# Substitutions in a minibinder against an archaeal peroxiredoxin

The starting design is a 63-residue minibinder that rests its second and third helices against an archaeal peroxiredoxin.

Target sequence: MQGGARREEGDDKAQRGEEGKEEGQEVHIVLVSKEASRAYPAFVLALGSVAMGAKCKVYCTMDALEIVKKGGASKITLAGAPSLEKYLKDAIAAGVKVTACGPSKEMLIQMGIRKDTLEEGVEFEDVIGFLNEALPAAKKGGMIVFL

Starting binder: MKKLIKKLMKMSNKDLLNFMAGTASKMAESPSPRDFNIYTDILLATLAVLRYNKREAKRRHHQ

Modelled complex:
Amino acid sequence: MQGGARREEGDDKAQRGEEGKEEGQEVHIVLVSKEASRAYPAFVLALGSVAMGAKCKVYCTMDALEIVKKGGASKITLAGAPSLEKYLKDAIAAGVKVTACGPSKEMLIQMGIRKDTLEEGVEFEDVIGFLNEALPAAKKGGMIVFL
Amino acid sequence: MKKLIKKLMKMSNKDLLNFMAGTASKMAESPSPRDFNIYTDILLATLAVLRYNKREAKRRHHQ
């Protein structure tokens, strides 16, 4: 028996008004790991979010910073799937905002992370700036996902 | 997989996104290799349905 959806499935009020509209839906994804088991679903979810018209951000920190260095995503693979680099670049091209935050300048230097070594289209963002955007969006029905 | 896609096709976009987020969370729990592959297939199928729904909405809007 089926991968069934849950309790709120079939709620008439929610279903009828959503013909591909992007009414205030925002998805904020916090990615803290470079493991394929976390990185792949993060970018697939991001692509799904923009496909439905939602505004989407992937905020990379900790080990996930390795993904957004130039060439870093190409090192993360999953058998039978396109490379993570393809999903990262597709996500950026589709309008997903991908940002990076390091814990300190010393740590970023040790990791080799600078504006010119980040993937094209990835910007720096500190945690306070991220929360100042993500929390108000969540109060309006947005999604915050930790991966 | 064909039965899963039929069920996904009946879901709203919001329910599909919530389902995708839940599946992503299960993958993040580092499941067995077999379960990981199943969740990966589910995620990719869900993405394909969302993309299909977007294309269909654009066609109907044009007509």

Binder helix 2 lays Leu17, Met20, Ala21, Ala24 and Met27 along the target helix that carries Pro41, Val44, Leu45, Gly48 and Met52, and reaches the target's strand residues Met143 and Leu147. Helix 3 lines the same target helix with Leu43, Leu47 and Leu50, while its Phe36 meets Leu78 in a target loop.

Structures and outcomes are computed rather than measured, with each change judged by how a model rates the interface. Every mutant is made from, and compared with, the best design so far, called the template.

## Helix 2 and the surface beneath it

Lys14→Gln gives higher predicted affinity. The lysine has no stable partner, whereas the glutamine hydrogen-bonds to target Gln25. Amides can both donate and accept hydrogen bonds, so this pairing plausibly explains the gain. The mutant becomes the template.

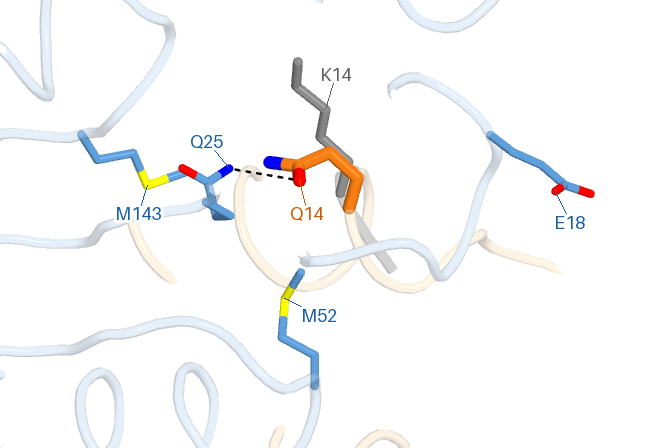
Lys14→Gln, with the old side chain gray, the new one orange and target residues, including Gln25 and Met52, blue. Throughout, dashed lines are the polar contacts of just the one model drawn; the discussion ignores those that don't recur across predictions.

With Leu17→Phe + Ala57→Lys, predicted affinity is far lower. Leu17 nestles among target Ser49, Met52 and Met143, while Ala57 in helix 3 makes no lasting contact. The mutant cannot be placed reliably on the target. Crowding by the aromatic ring is the likelier cause, though the pair does not isolate it.

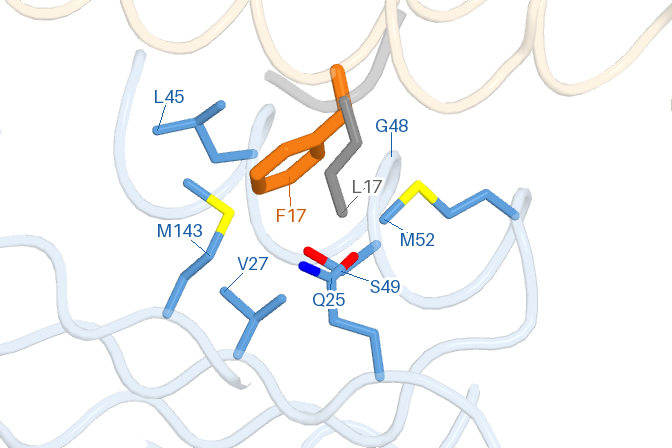
Leu17→Phe among target Ser49, Met52 and Met143.

Ser25→Leu leaves predicted affinity about the same, and the template keeps serine. Ser25 grazes target Val145 and Leu147. With leucine the binder shifts and also brushes target Phe146, but the larger hydrophobic side chain never settles firmly against the strand.

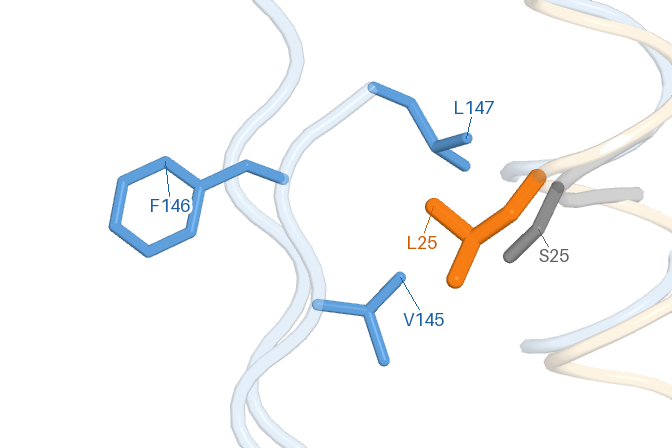
Ser25→Leu beside target Val145, Phe146 and Leu147.

Predicted affinity is much lower for Met20→Thr. Methionine spreads over target Val44, Leu45 and Gly48, and without it the model finds no dependable binding arrangement. Glycine leaves a hollow in a helix surface, which a long, flexible side chain can probably fill better than short, branched threonine.

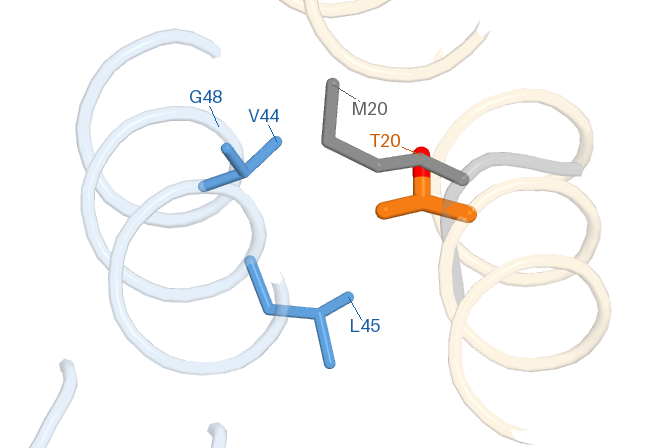
Met20→Thr facing target Val44, Leu45 and Gly48.

Gln14→Glu lowers predicted affinity sharply. The hydrogen bond to target Gln25 disappears with nothing in its place. Glutamate has nearly glutamine's shape, but it is negatively charged and cannot donate a hydrogen bond. Since the original lysine also lacks this bond, the charge may be an additional cost.

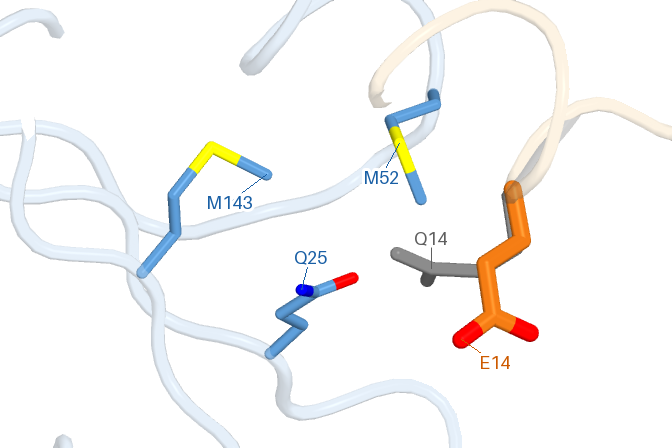
Gln14→Glu near target Gln25, Met52 and Met143.

The Met27→Tyr mutant has far lower predicted affinity. Tyrosine keeps methionine's contact with target Pro41 and adds Ser37, while binder Phe36 and Thr40 gain target Ala36 and Leu78, respectively. However, binder Gln14 loses its hydrogen bond. The rigid ring may disturb how the whole helix sits, so added local contact need not mean a better interface.

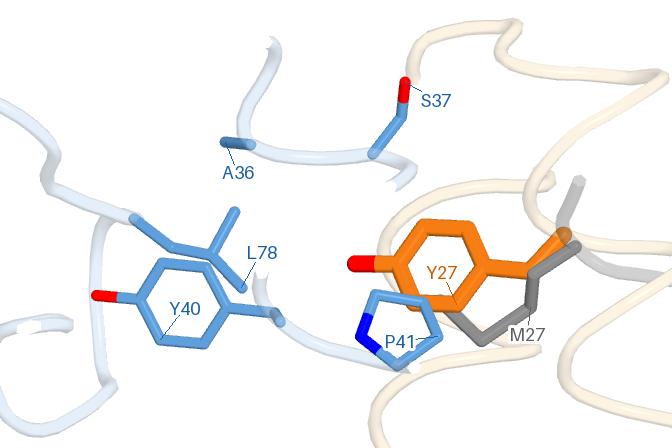
Met27→Tyr next to target Ser37, Pro41 and Leu78.

For Ala21→Met, predicted affinity is much lower. Alanine's methyl group fits against target Leu45 and Met143, and the methionine mutant yields no trustworthy complex. Where a helix approaches its partner closely, a long side chain can act as a wedge, which may happen here.

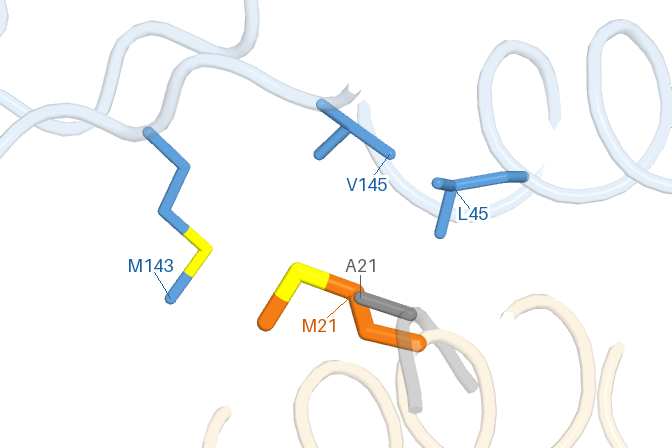
Ala21→Met with target Leu45, Met143 and Val145.

Asn18→Met lowers predicted affinity. Asparagine rests against target Met143, whereas methionine only skims it. A hydrophobic neighbor evidently does not guarantee that a more hydrophobic side chain will fit.

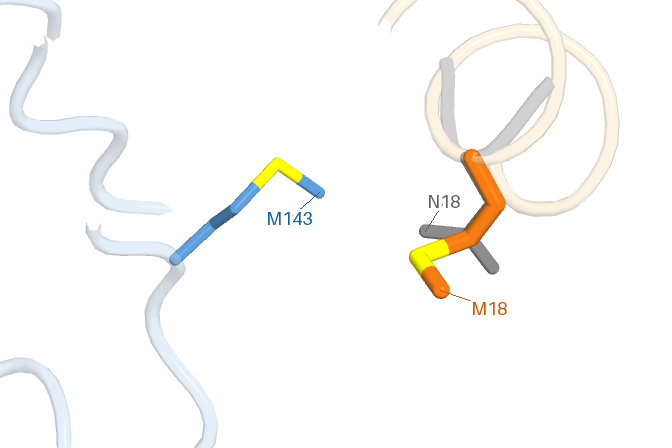
Asn18→Met beside target Met143.

## Both helices along the target helix

Leu44→Lys + Leu50→Met, both in helix 3, bring predicted affinity far lower. Leu44 lightly touches target Val44 and Tyr87, while lysine just reaches target Gly80. Binder position 50 covers target Gly48 with either side chain. Putting a charge beside a hydrophobic patch may be the problem, but the two effects cannot be separated.

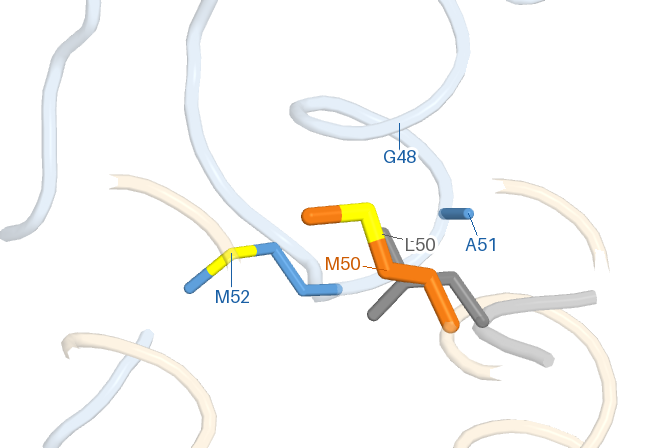
Leu50→Met over target Gly48, Ala51 and Met52.

Predicted affinity is far lower with Ala21→Gly + Ala28→Gly. In the template, Ala21 contacts target Leu45 and Met143, and the backbone of Ala28 hydrogen-bonds to target Arg38. The mutant's placement is uncertain. Glycine removes packing surface and tends to loosen helices, and either substitution could be responsible.

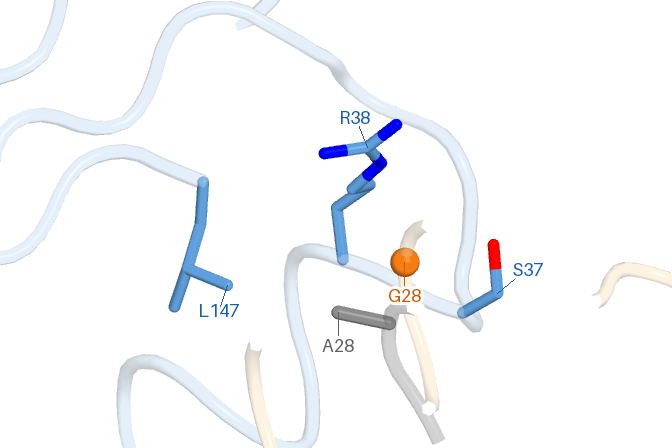
Ala28→Gly near target Ser37, Arg38 and Leu147.

Ala28→Tyr results in much lower predicted affinity, and no reliable complex emerges. Alanine's backbone hydrogen bond to target Arg38 requires a close approach, which a bulky ring could prevent. Side-chain size can thus matter even where the backbone makes the bond.

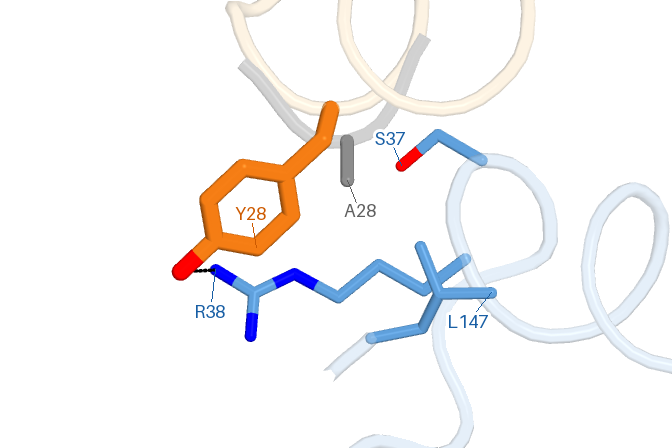
Ala28→Tyr near target Ser37, Arg38 and Leu147.

With Leu17→Ala, predicted affinity is far lower and the binder has no well-defined position. Alanine is probably too short to span target Ser49, Met52 and Met143 as leucine does. This single substitution shows that Leu17 matters in its own right. The template still carries only Lys14→Gln.

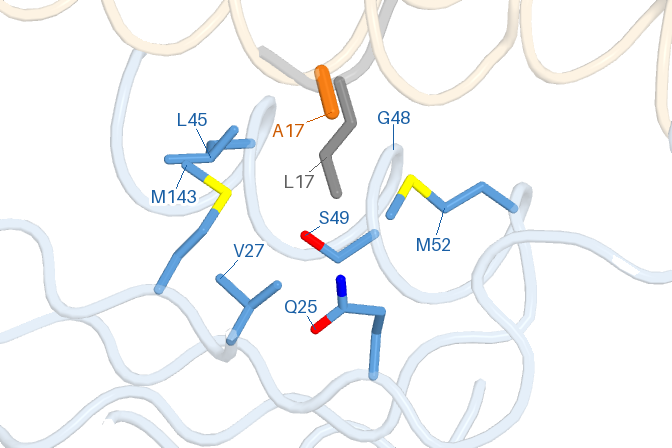
Leu17→Ala among target Ser49, Met52 and Met143.

## Helix 3 and its surroundings

Thr40→Phe makes predicted affinity far higher. Threonine only grazes target Leu78, but phenylalanine engages target Tyr40, Val44, Leu78 and Tyr87. The ring appears to fill a hydrophobic, partly aromatic pocket that the small polar residue leaves empty. On helix 2, Met27 also gains contact with target Ser37, and Ala28 forms a backbone-to-backbone hydrogen bond with that serine. This mutant is the new template.

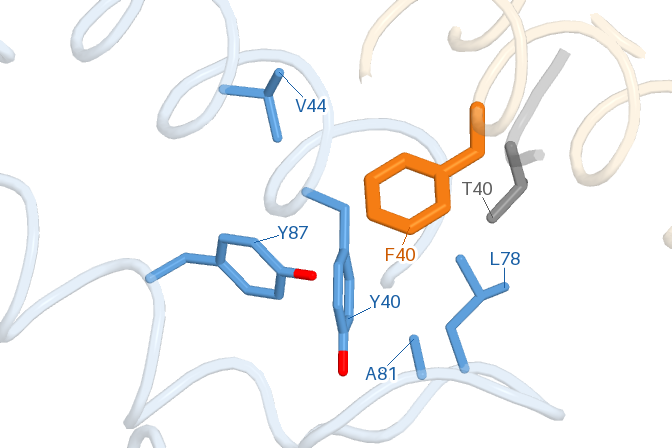
Thr40→Phe among target Tyr40, Val44, Leu78 and Tyr87.

Predicted affinity is essentially unchanged by Ala48→Gly. Neither residue makes a persistent contact with the target, and any cost to helix stability does not show. Alanine stays.

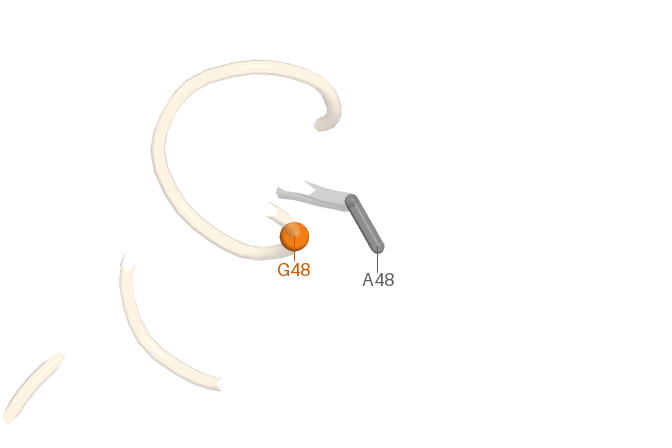
Ala48→Gly, with no target residue near enough to draw.

Ser12→Gln + Phe36→Trp together give higher predicted affinity. Position 12, in a binder loop, has no steady partner before or after. Tryptophan meets target Ser37 and Leu78 just as phenylalanine does, but with a broader ring. Nearby, binder Met27 gains target Leu78, the Ala28 backbone hydrogen-bonds to target Arg38, and binder Asn37 hydrogen-bonds to the backbone of target Ala79. Location suggests tryptophan as the cause, but neither substitution is tested alone. Both pass into the template.

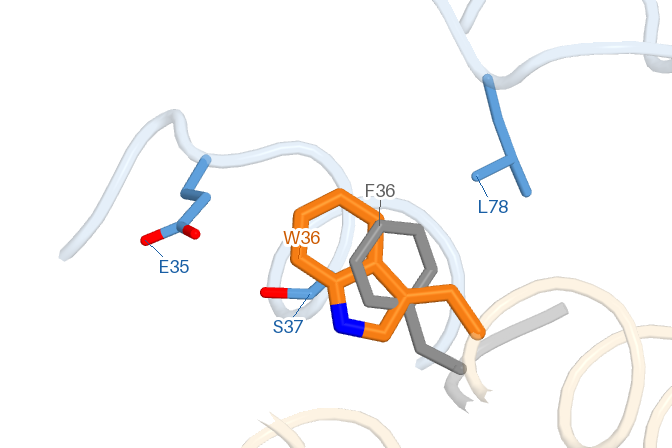
Phe36→Trp beside target Glu35, Ser37 and Leu78.

## The polar edges and the middle of helix 2

Gln14→Lys, which restores the starting residue, leaves predicted affinity about level. The hydrogen bond to target Gln25 gives way to a glancing contact with target Met52. That bond may count for less now that the interface around Phe40 and Trp36 is more extensive, since a substitution's effect can depend on its background. The template retains glutamine.

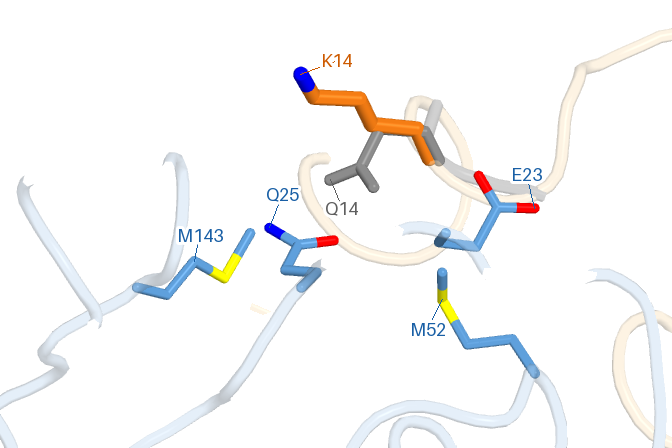
Gln14→Lys near target Gln25 and Met52.

Predicted affinity is lower for Ala24→Leu. Alanine sits against target Leu147, whereas leucine meets target Pro41 and Leu45, and the binder shifts. Binder Leu17, Trp36 and Leu43 pick up contacts, but Ala21 loses target Leu45, and Met27 loses target Ser37 and Leu78. The extra bulk seems to lever helix 2 into a less favorable position.

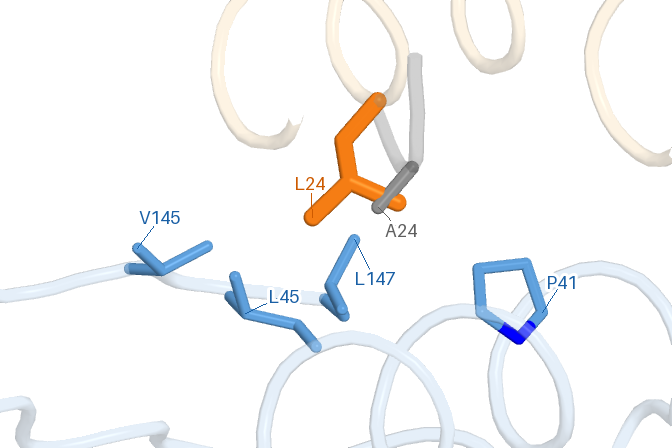
Ala24→Leu with target Pro41, Leu45 and Leu147.

Asn37→Glu makes little difference to predicted affinity and is not carried forward. Asparagine's hydrogen bond to the backbone of target Ala79 is replaced by a faint touch, while binder Phe40 gains target Ala81. The changes may offset each other, or the bond may contribute little.

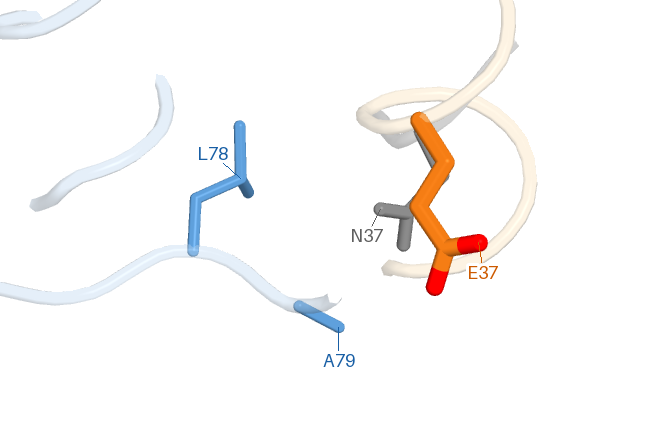
Asn37→Glu beside target Leu78 and Ala79.

## The whole interface

The best design overall carries Ser12→Gln + Lys14→Gln + Phe36→Trp + Thr40→Phe. Its predicted affinity is far higher than the starting design's, and its interface is modelled with confidence.

Final binder: MKKLIKKLMKMQNQDLLNFMAGTASKMAESPSPRDWNIYFDILLATLAVLRYNKREAKRRHHQ

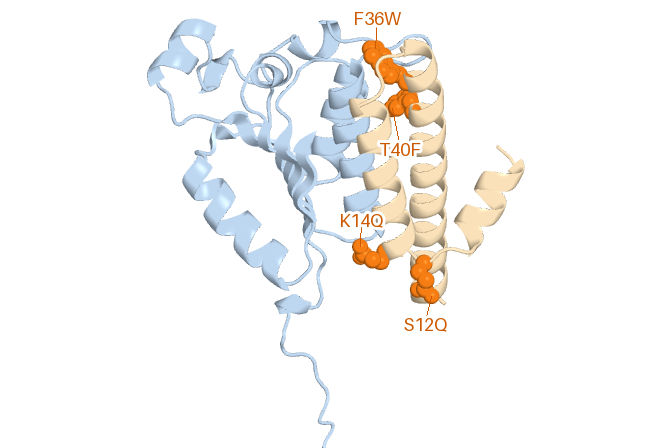
The final complex, with the target pale blue, the binder pale orange and the side chains that differ from the start as orange spheres.

Against this target, the predictions favor a hydrophobic face whose side chains match the space available. On binder helix 2, that means leucine at 17, methionine at 20 and 27, and small alanines at 21, 24 and 28. On helix 3, they favor phenylalanine at 40, among target Tyr40, Val44, Leu78 and Tyr87, with leucines continuing along the target helix. Tryptophan at 36 is favored when accompanied by glutamine at 12. The edge hydrogen bonds from binder Gln14 and Asn37 appear dispensable once these aromatic residues are present.

The predictions argue against shortening the binder's side chains at 17 or 20, adding bulk at 21, 24, 27 or 28, and placing methionine at 18 or glutamate at 14. Phenylalanine at 17, lysine at 44 and glycine at 21 or 28 are also suspect, although that evidence comes only from paired substitutions.